Tuning a minibinder against a DUF3883 domain-containing protein

The starting design is a three-helix minibinder of 63 residues, with no reliably predicted way of sitting on its target. That target is a DUF3883 domain-containing protein from Sphingomonadaceae, or possibly one domain of it. All structures and binding effects here are computed estimates, which only experiments could confirm.

Target sequence: MIEDVPVAGLPPREAGQQTARKAVQVLLAKDARYHCPTGIERKALLVGYAMRGMTLYGAAFDVLRLNHPIALTDAEAIARSIDAITVCEIKSTNRANIGPELKGYMFNITAAEHLTAQSVGARYRFVFVSTVTGEHCEMSLNEVFGRARGMYPAWHIRF

Starting binder: DYYIEKLRELKKLVPDDEKLQEEIEDMIIQLEYWEKKGIKLSPQQEKQIEKFLKYFEKKVAAQ

Backbone model:
């Protein structure tokens, strides 16, 4: 199972941030193609994608996968090389094994992630990462839906 | 610009939610680029922006 959100006393947002940070660190250590953009680079990405007519929602991605080096503080360089950029949202698990089919795993896709996938298209992908081994696989939104064995609504209630 | 004005008003409604404020601001940055360059949005782009605006309205109302 892709790690379920704990029901512990901590707010789910804080637990998810800690898990996501570890998953990012492990992925970057394992695969040099991935890059975690800085704050300045994230702002330039927003502008570069806007130059190409795409809406990029900053909260819906964690890292980039780059086919070659790009001057990521330069929005025009981003726009020129946009086909070499894959925008990635990380979904993490503390299990050691991630098979290519993610059999038996459950995870959430947020509304913002769904909207961003519709805007960016095939170059927006989910990256499923083991925090133990760094094993990972990528899927587009369409690939996720094609492999899904069930989708279940959830209610998050805050008092 | 109408969309930018709406998003700025939404941002003011959540003064204690810095994360949501940042999410809204990221959208404003892209819209400000298009306004600055005088780029007219296509009907399809306007529909997409309307979907994001409704998404943010929903998040703000849930506060």
């Amino acid at each position: 199972m892709i790690e379920d959100v704990p029901v512990a006393g901590l707010p789910p947002r804080e637990a998810g941030q800690q898990t996501a940070r570890k998953a990012v660190q492990v992925l970057l250590a394992k695969d040099a193609r991935y890059h975690c953009p800085t704050g300045i680079e994230r702002k330039a990405l927003l502008v570069g994608y806007a130059m190409r007519g795409m809406t990029l929602y900053g909260a819906a991605f964690d890292v980039l996968r780059l086919n070659h080096p790009i001057a990521l503080t330069d929005a025009e360089a981003i726009a020129r090389s946009i086909d070499a950029i894959t925008v990635c949202e990380i979904k993490s698990t503390n299990r050691a094994n991630i098979g290519p089919e993610l059999k038996g795993y459950m995870f959430n896709i947020t509304a913002a992630e769904h909207l961003t996938a519709q805007s960016v298209g095939a170059r927006y992908r989910f990256v499923f990462v083991s925090t133990v081994t760094g094993e990972h696989c990528e899927m587009s939104l369409n690939e996720v839906f094609g492999r899904a064995r069930g989708m279940y609504p959830a209610w998050h209630i805050r008092f | 610009d109408y969309y930018i004005e709406k998003l700025r008003e939404l941002k003011k409604l959540v003064p204690d939610d810095e994360k949501l404020q940042e999410e809204i601001e990221d959208m404003i940055i892209q819209l400000e680029y298009w306004e600055k360059k005088g780029i007219k949005l296509s009907p399809q782009q306007e529909k997409q922006i309307e979907k994001f605006l409704k998404y943010f309205e929903k998040k703000v109302a849930a506060q």

Each design is built on the best one so far, the baseline, and compared with it. Mutations are always in the binder.

M27I, in helix 2, is predicted to make the binder grip the target better. The complex now has a defined pose, with I27 grazing target T55, L56 and Y57. A stiffer, branched side chain may help settle this surface, though the contact is light. M27I is kept.

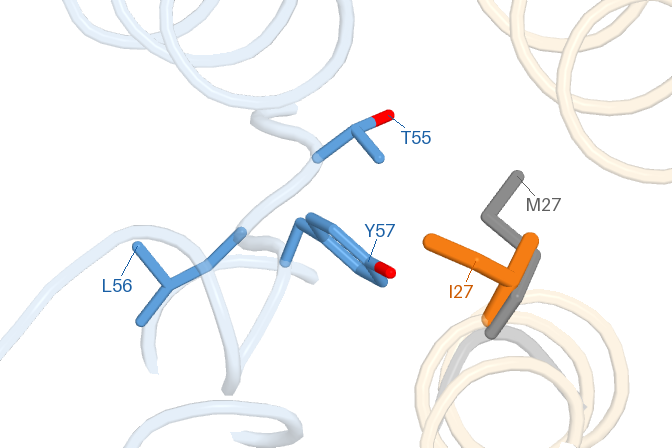
M27I beside target T55, L56 and Y57, with the old side chain gray, the new one orange and target residues blue. Each close-up shows one of several predicted models, with close polar atoms joined by dashes; the text goes by what most predictions agree on, which may be fewer bonds.

With W34F and Q45L in place, the design is predicted to underperform the baseline. W34 in helix 2 and Q45 in helix 3 hydrogen-bond to the backbone of target A50 and G53, respectively. Their replacements pack nearby, but neither side chain can donate such a bond. Either loss could matter, and both mutations are dropped.

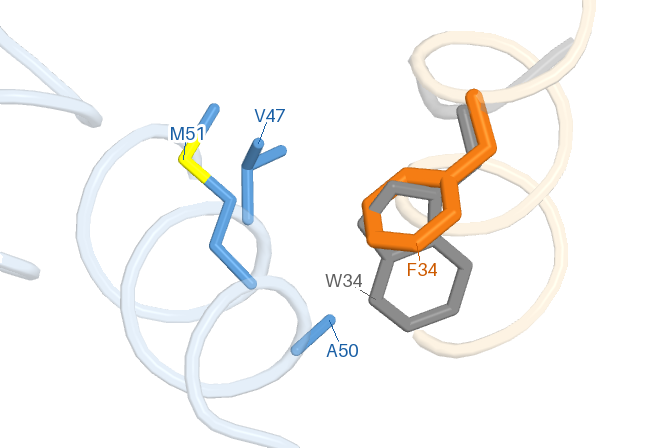
W34F near target V47, A50 and M51, with the old binder laid onto the new pose.

Against the baseline, the design with Q44R and Q48N is expected to bind tighter. In helix 3, the previously unengaged position 44 reaches the backbone of target Q118. Position 48 keeps its hydrogen bond to target L115's backbone and trades packing against target S119 for a bond to T55. The added polar links may explain the gain, and both mutations stay.

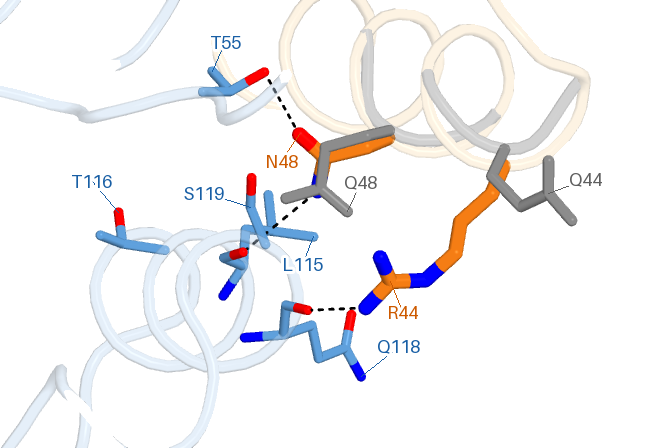
Q44R and Q48N with target T55, L115, Q118 and S119.

I4L and Q45F make predicted binding far worse, leaving no dependable pose. I4, in helix 1, has no lasting target contact, while replacing Q45 removes the amide that bonds to target G53. Their effects cannot be separated here, and the baseline stands.

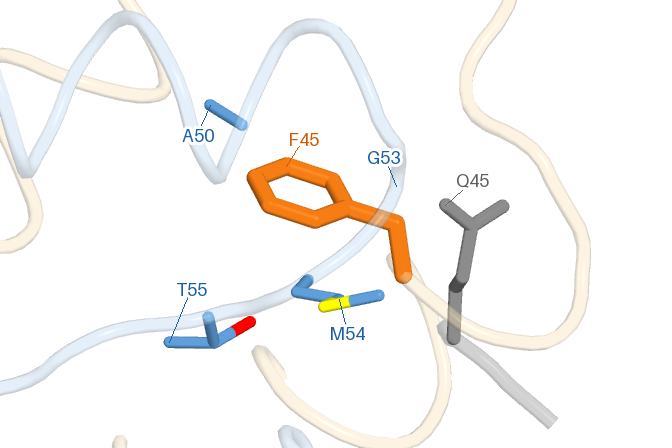
Q45F beside target A50, G53, M54 and T55.

Carrying W34F and Q45F, the binder falls far below the baseline in predicted binding. Its placement again becomes uncertain. As with W34F and Q45L, two hydrogen-bond donors to the target backbone vanish together, suggesting that this baseline relies on at least one. The pair is discarded.

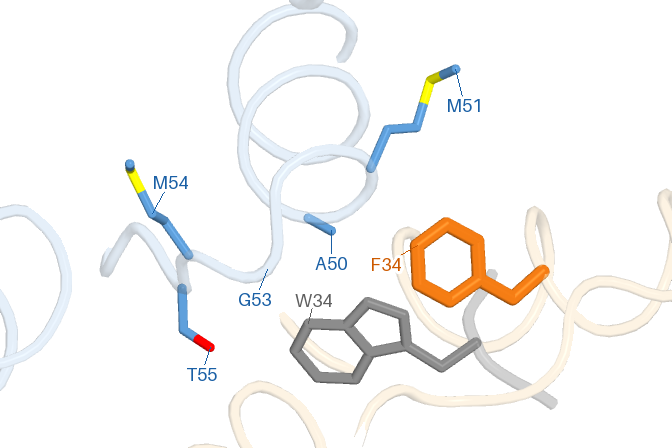
W34F with target A50, M51 and G53.

Compared with the baseline, the F52S design is computed to bind far more weakly. F52, in helix 3, lies against target T55, Y57 and L115, and with serine no clear pose emerges. This baseline apparently needs the ring's broad nonpolar surface, so F52 remains.

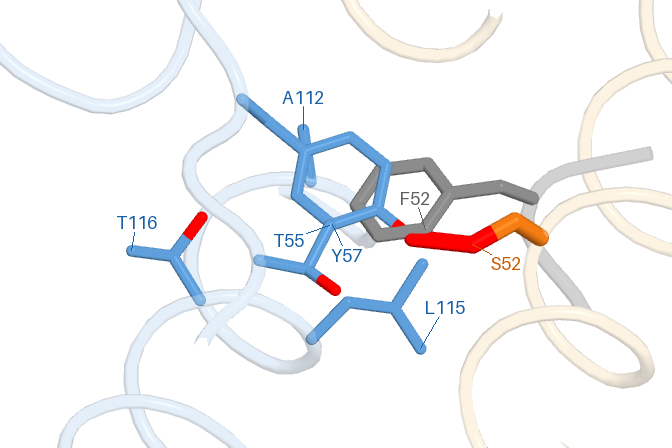
F52S near target T55, Y57 and L115.

D17N, Q45F and F52S together improve predicted binding. F45 spreads across target A50, G53, M54 and T55, while S52 hydrogen-bonds to target Y57. Binder R44 gains packing against target G53 and M54, and loop residue 17 makes no steady contact either way. Perhaps the new ring at 45 compensates for the one lost at 52, although D17N may also contribute. Mutations from unsuccessful designs can therefore help in combination. All three enter the baseline.

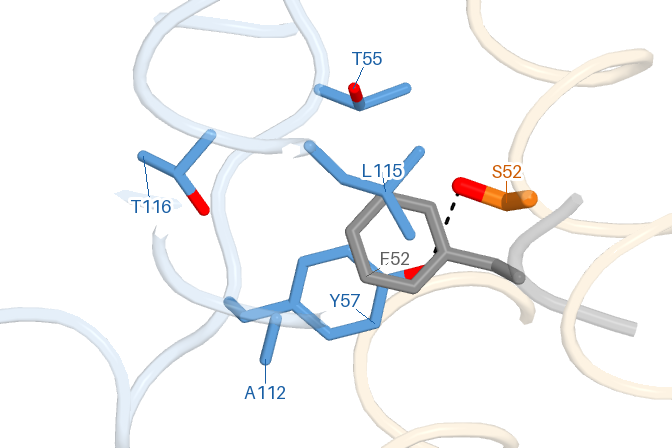
F52S with target T55, Y57, A112 and L115.

With I49T, the design is predicted to trail the baseline badly. I49, in helix 3, rests against target T55, whereas the smaller, more polar threonine loses that contact. Binder I27 also parts from target T55, suggesting a wider shift that new contacts elsewhere do not repay. The mutation is dropped.

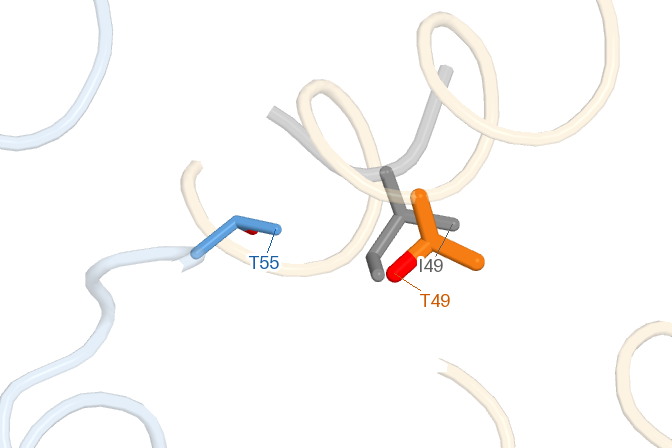
I49T beside target T55.

Set against the baseline, R44K with S52N gives much weaker modelled binding. N52 still hydrogen-bonds to target Y57, but K44 only brushes target G53, losing arginine's contacts with target M54 and S119. Binder N48 and I49 lose packing too. Either the lysine or the extra bulk at 52 could be responsible, and neither is kept.

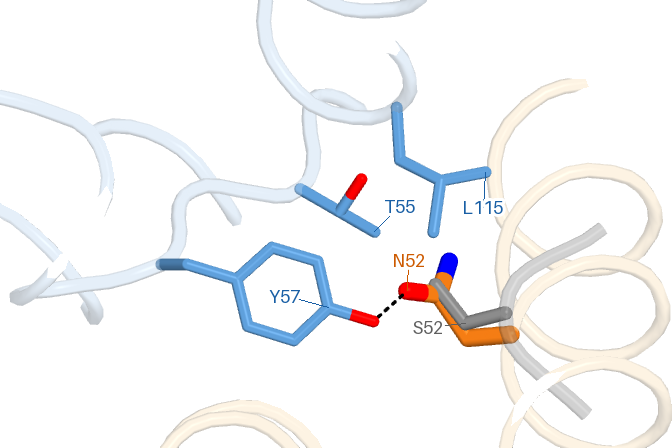
S52N near target T55, Y57 and L115.

N48R makes the binder's predicted hold far worse. N48 hydrogen-bonds to target S119 and the backbone of G53, while arginine merely leans on S119. Neighboring binder R44 also loses its contacts, so the long side chain probably fits poorly where a compact amide sits well. N48 stays.

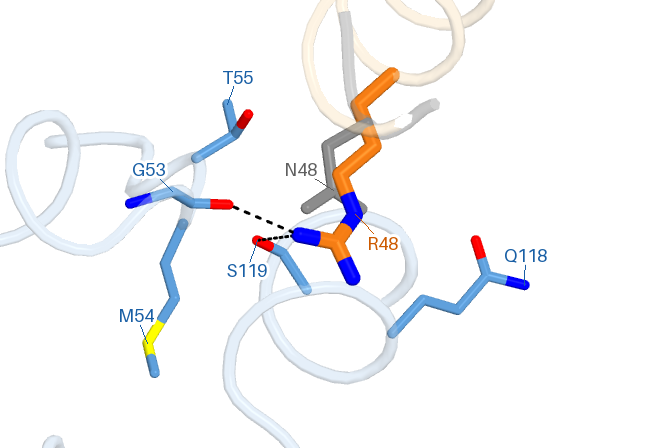
N48R among target G53, T55 and S119.

With I29A and Y33R in helix 2, the binder is expected to underperform the baseline by a wide margin. No trustworthy pose remains. In the baseline, I29 skims target V47 and Y33 covers target V47 and M51. A charge likely suits this nonpolar patch poorly, though trimming I29 may also hurt. Both are dropped.

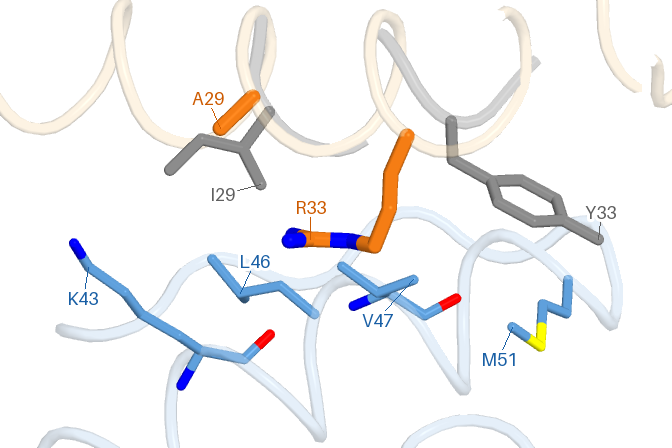
I29A and Y33R near target L46, V47 and M51, with the variant laid onto the earlier design's pose.

Relative to the baseline, the design with L31V and K59E is predicted to bind tighter. Neither position, in helices 2 and 3 respectively, steadily touches the target before or after, so the contacts do not explain the gain. Both are carried forward.

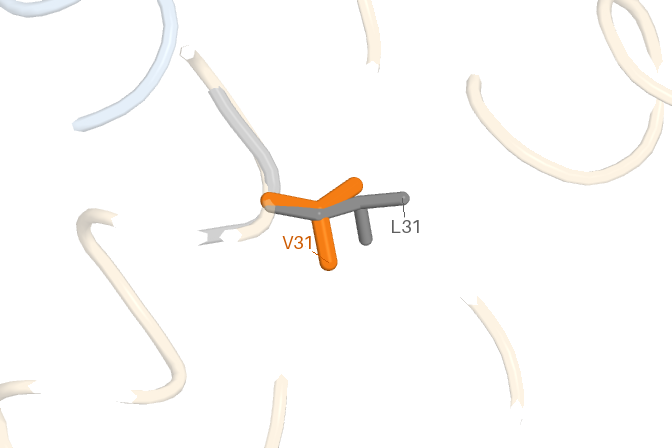
L31V, with no target residue close enough to draw.

F45S makes computed binding far worse. Serine hydrogen-bonds to the backbone of target G53 but gives up the ring's packing across target A50, G53, M54 and T55. Binder I27, R44 and N48 also lose contacts, which suggests that F45 now anchors the surrounding interface. It is retained.

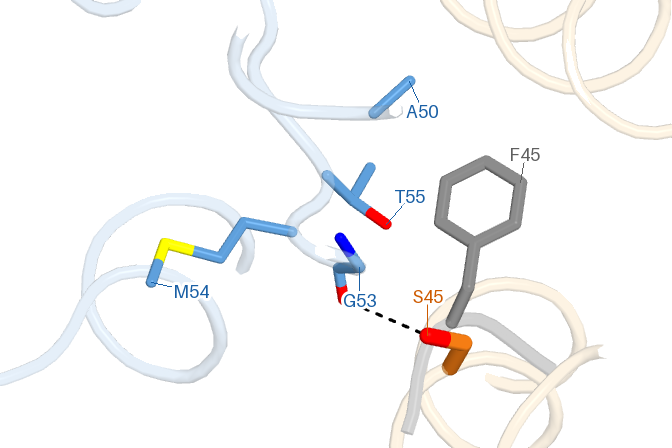
F45S beside target A50, G53, M54 and T55.

With W34F and I49V in place, the binder is predicted to outperform the baseline. F34 still meets target A50, without tryptophan's hydrogen bond or its contact with target M51, and V49 only just reaches target T55. Binder D26 gains packing against target Y57, but these changes offer no clear explanation. The tryptophan's bond appears dispensable in this setting, and both mutations are kept.

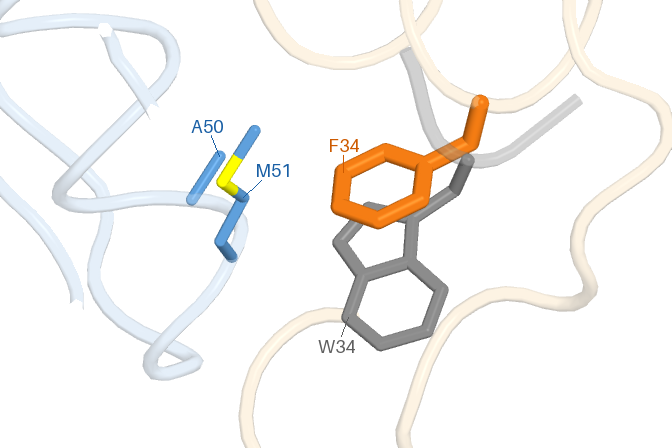
W34F next to target A50 and M51.

Versus the baseline, the design with Y33N and F45W is expected to bind far more weakly. N33 touches target V47 but no longer M51. W45, despite its size, loses target M54 and the backbone-to-backbone hydrogen bond with target G53. Poorer fit at either site could account for this, and the baseline is unchanged.

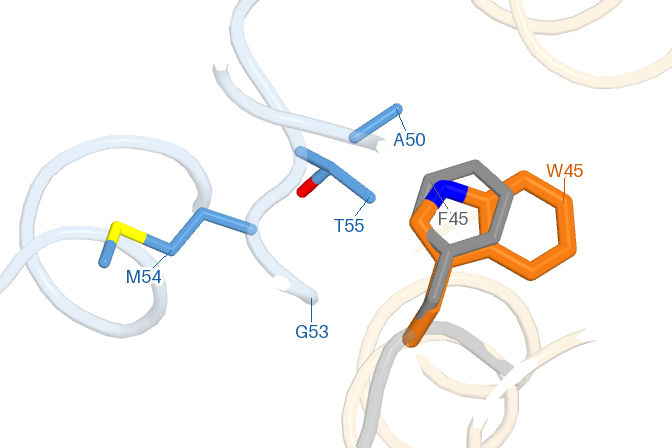
F45W with target A50, G53, M54 and T55.

R44E leaves predicted binding about the same. Glutamate still lies against target G53, though the contacts with target M54 and S119 disappear. Positive charge at 44 therefore seems unnecessary here. With no clear gain, R44 stays.

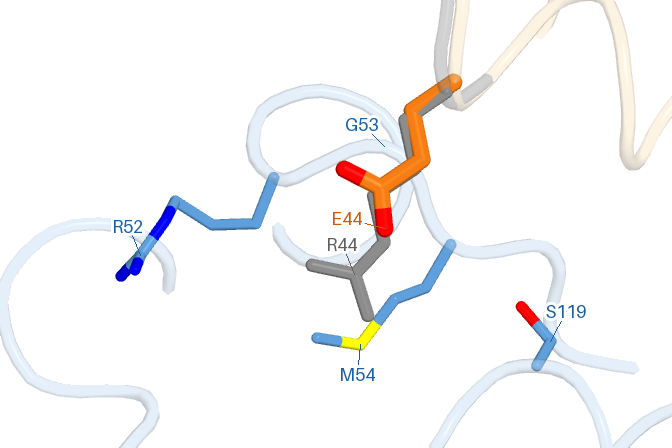
R44E near target R52, G53, M54 and S119.

The best design overall carries D17N, M27I, L31V, W34F, Q44R, Q45F, Q48N, I49V, F52S and K59E. It has a well-defined modelled interface and is predicted to bind far better than the start.

Final binder: DYYIEKLRELKKLVPDNEKLQEEIEDIIIQVEYFEKKGIKLSPRFEKNVEKSLKYFEKEVAAQ

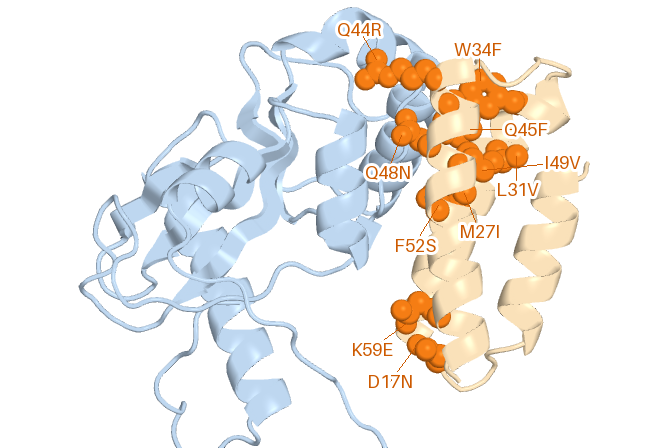
The final complex, with the target pale blue, the binder pale orange and side chains that differ from the start as orange spheres.

The predictions favor a binder whose helices 2 and 3 cover the target loop from G53 to Y57 and the helical surfaces beside it. On helix 3, they favor phenylalanine at 45 over that loop, a compact asparagine at 48 bonding to target G53 and S119, and, alongside F45, serine at 52 bonding to target Y57. Position 49 does best nonpolar, while 44 accepts arginine or glutamate. Binder Y55 and F56 extend the aromatic packing toward target L115 and Y57, respectively.

On helix 2, the favored pattern is isoleucine at 27 against target T55 and Y57, with rings at 33 and 34 over target V47, A50 and M51. Binder D26 and Q30 add hydrogen bonds to the target backbone, though neither is tested by mutation. The predictions disfavor serine at 45, arginine at 48, threonine at 49, and removing the ring at 52 without one at 45. Tryptophan at 45 and nonaromatic polar residues at 33 also look unfavorable, although that evidence comes only from paired mutations.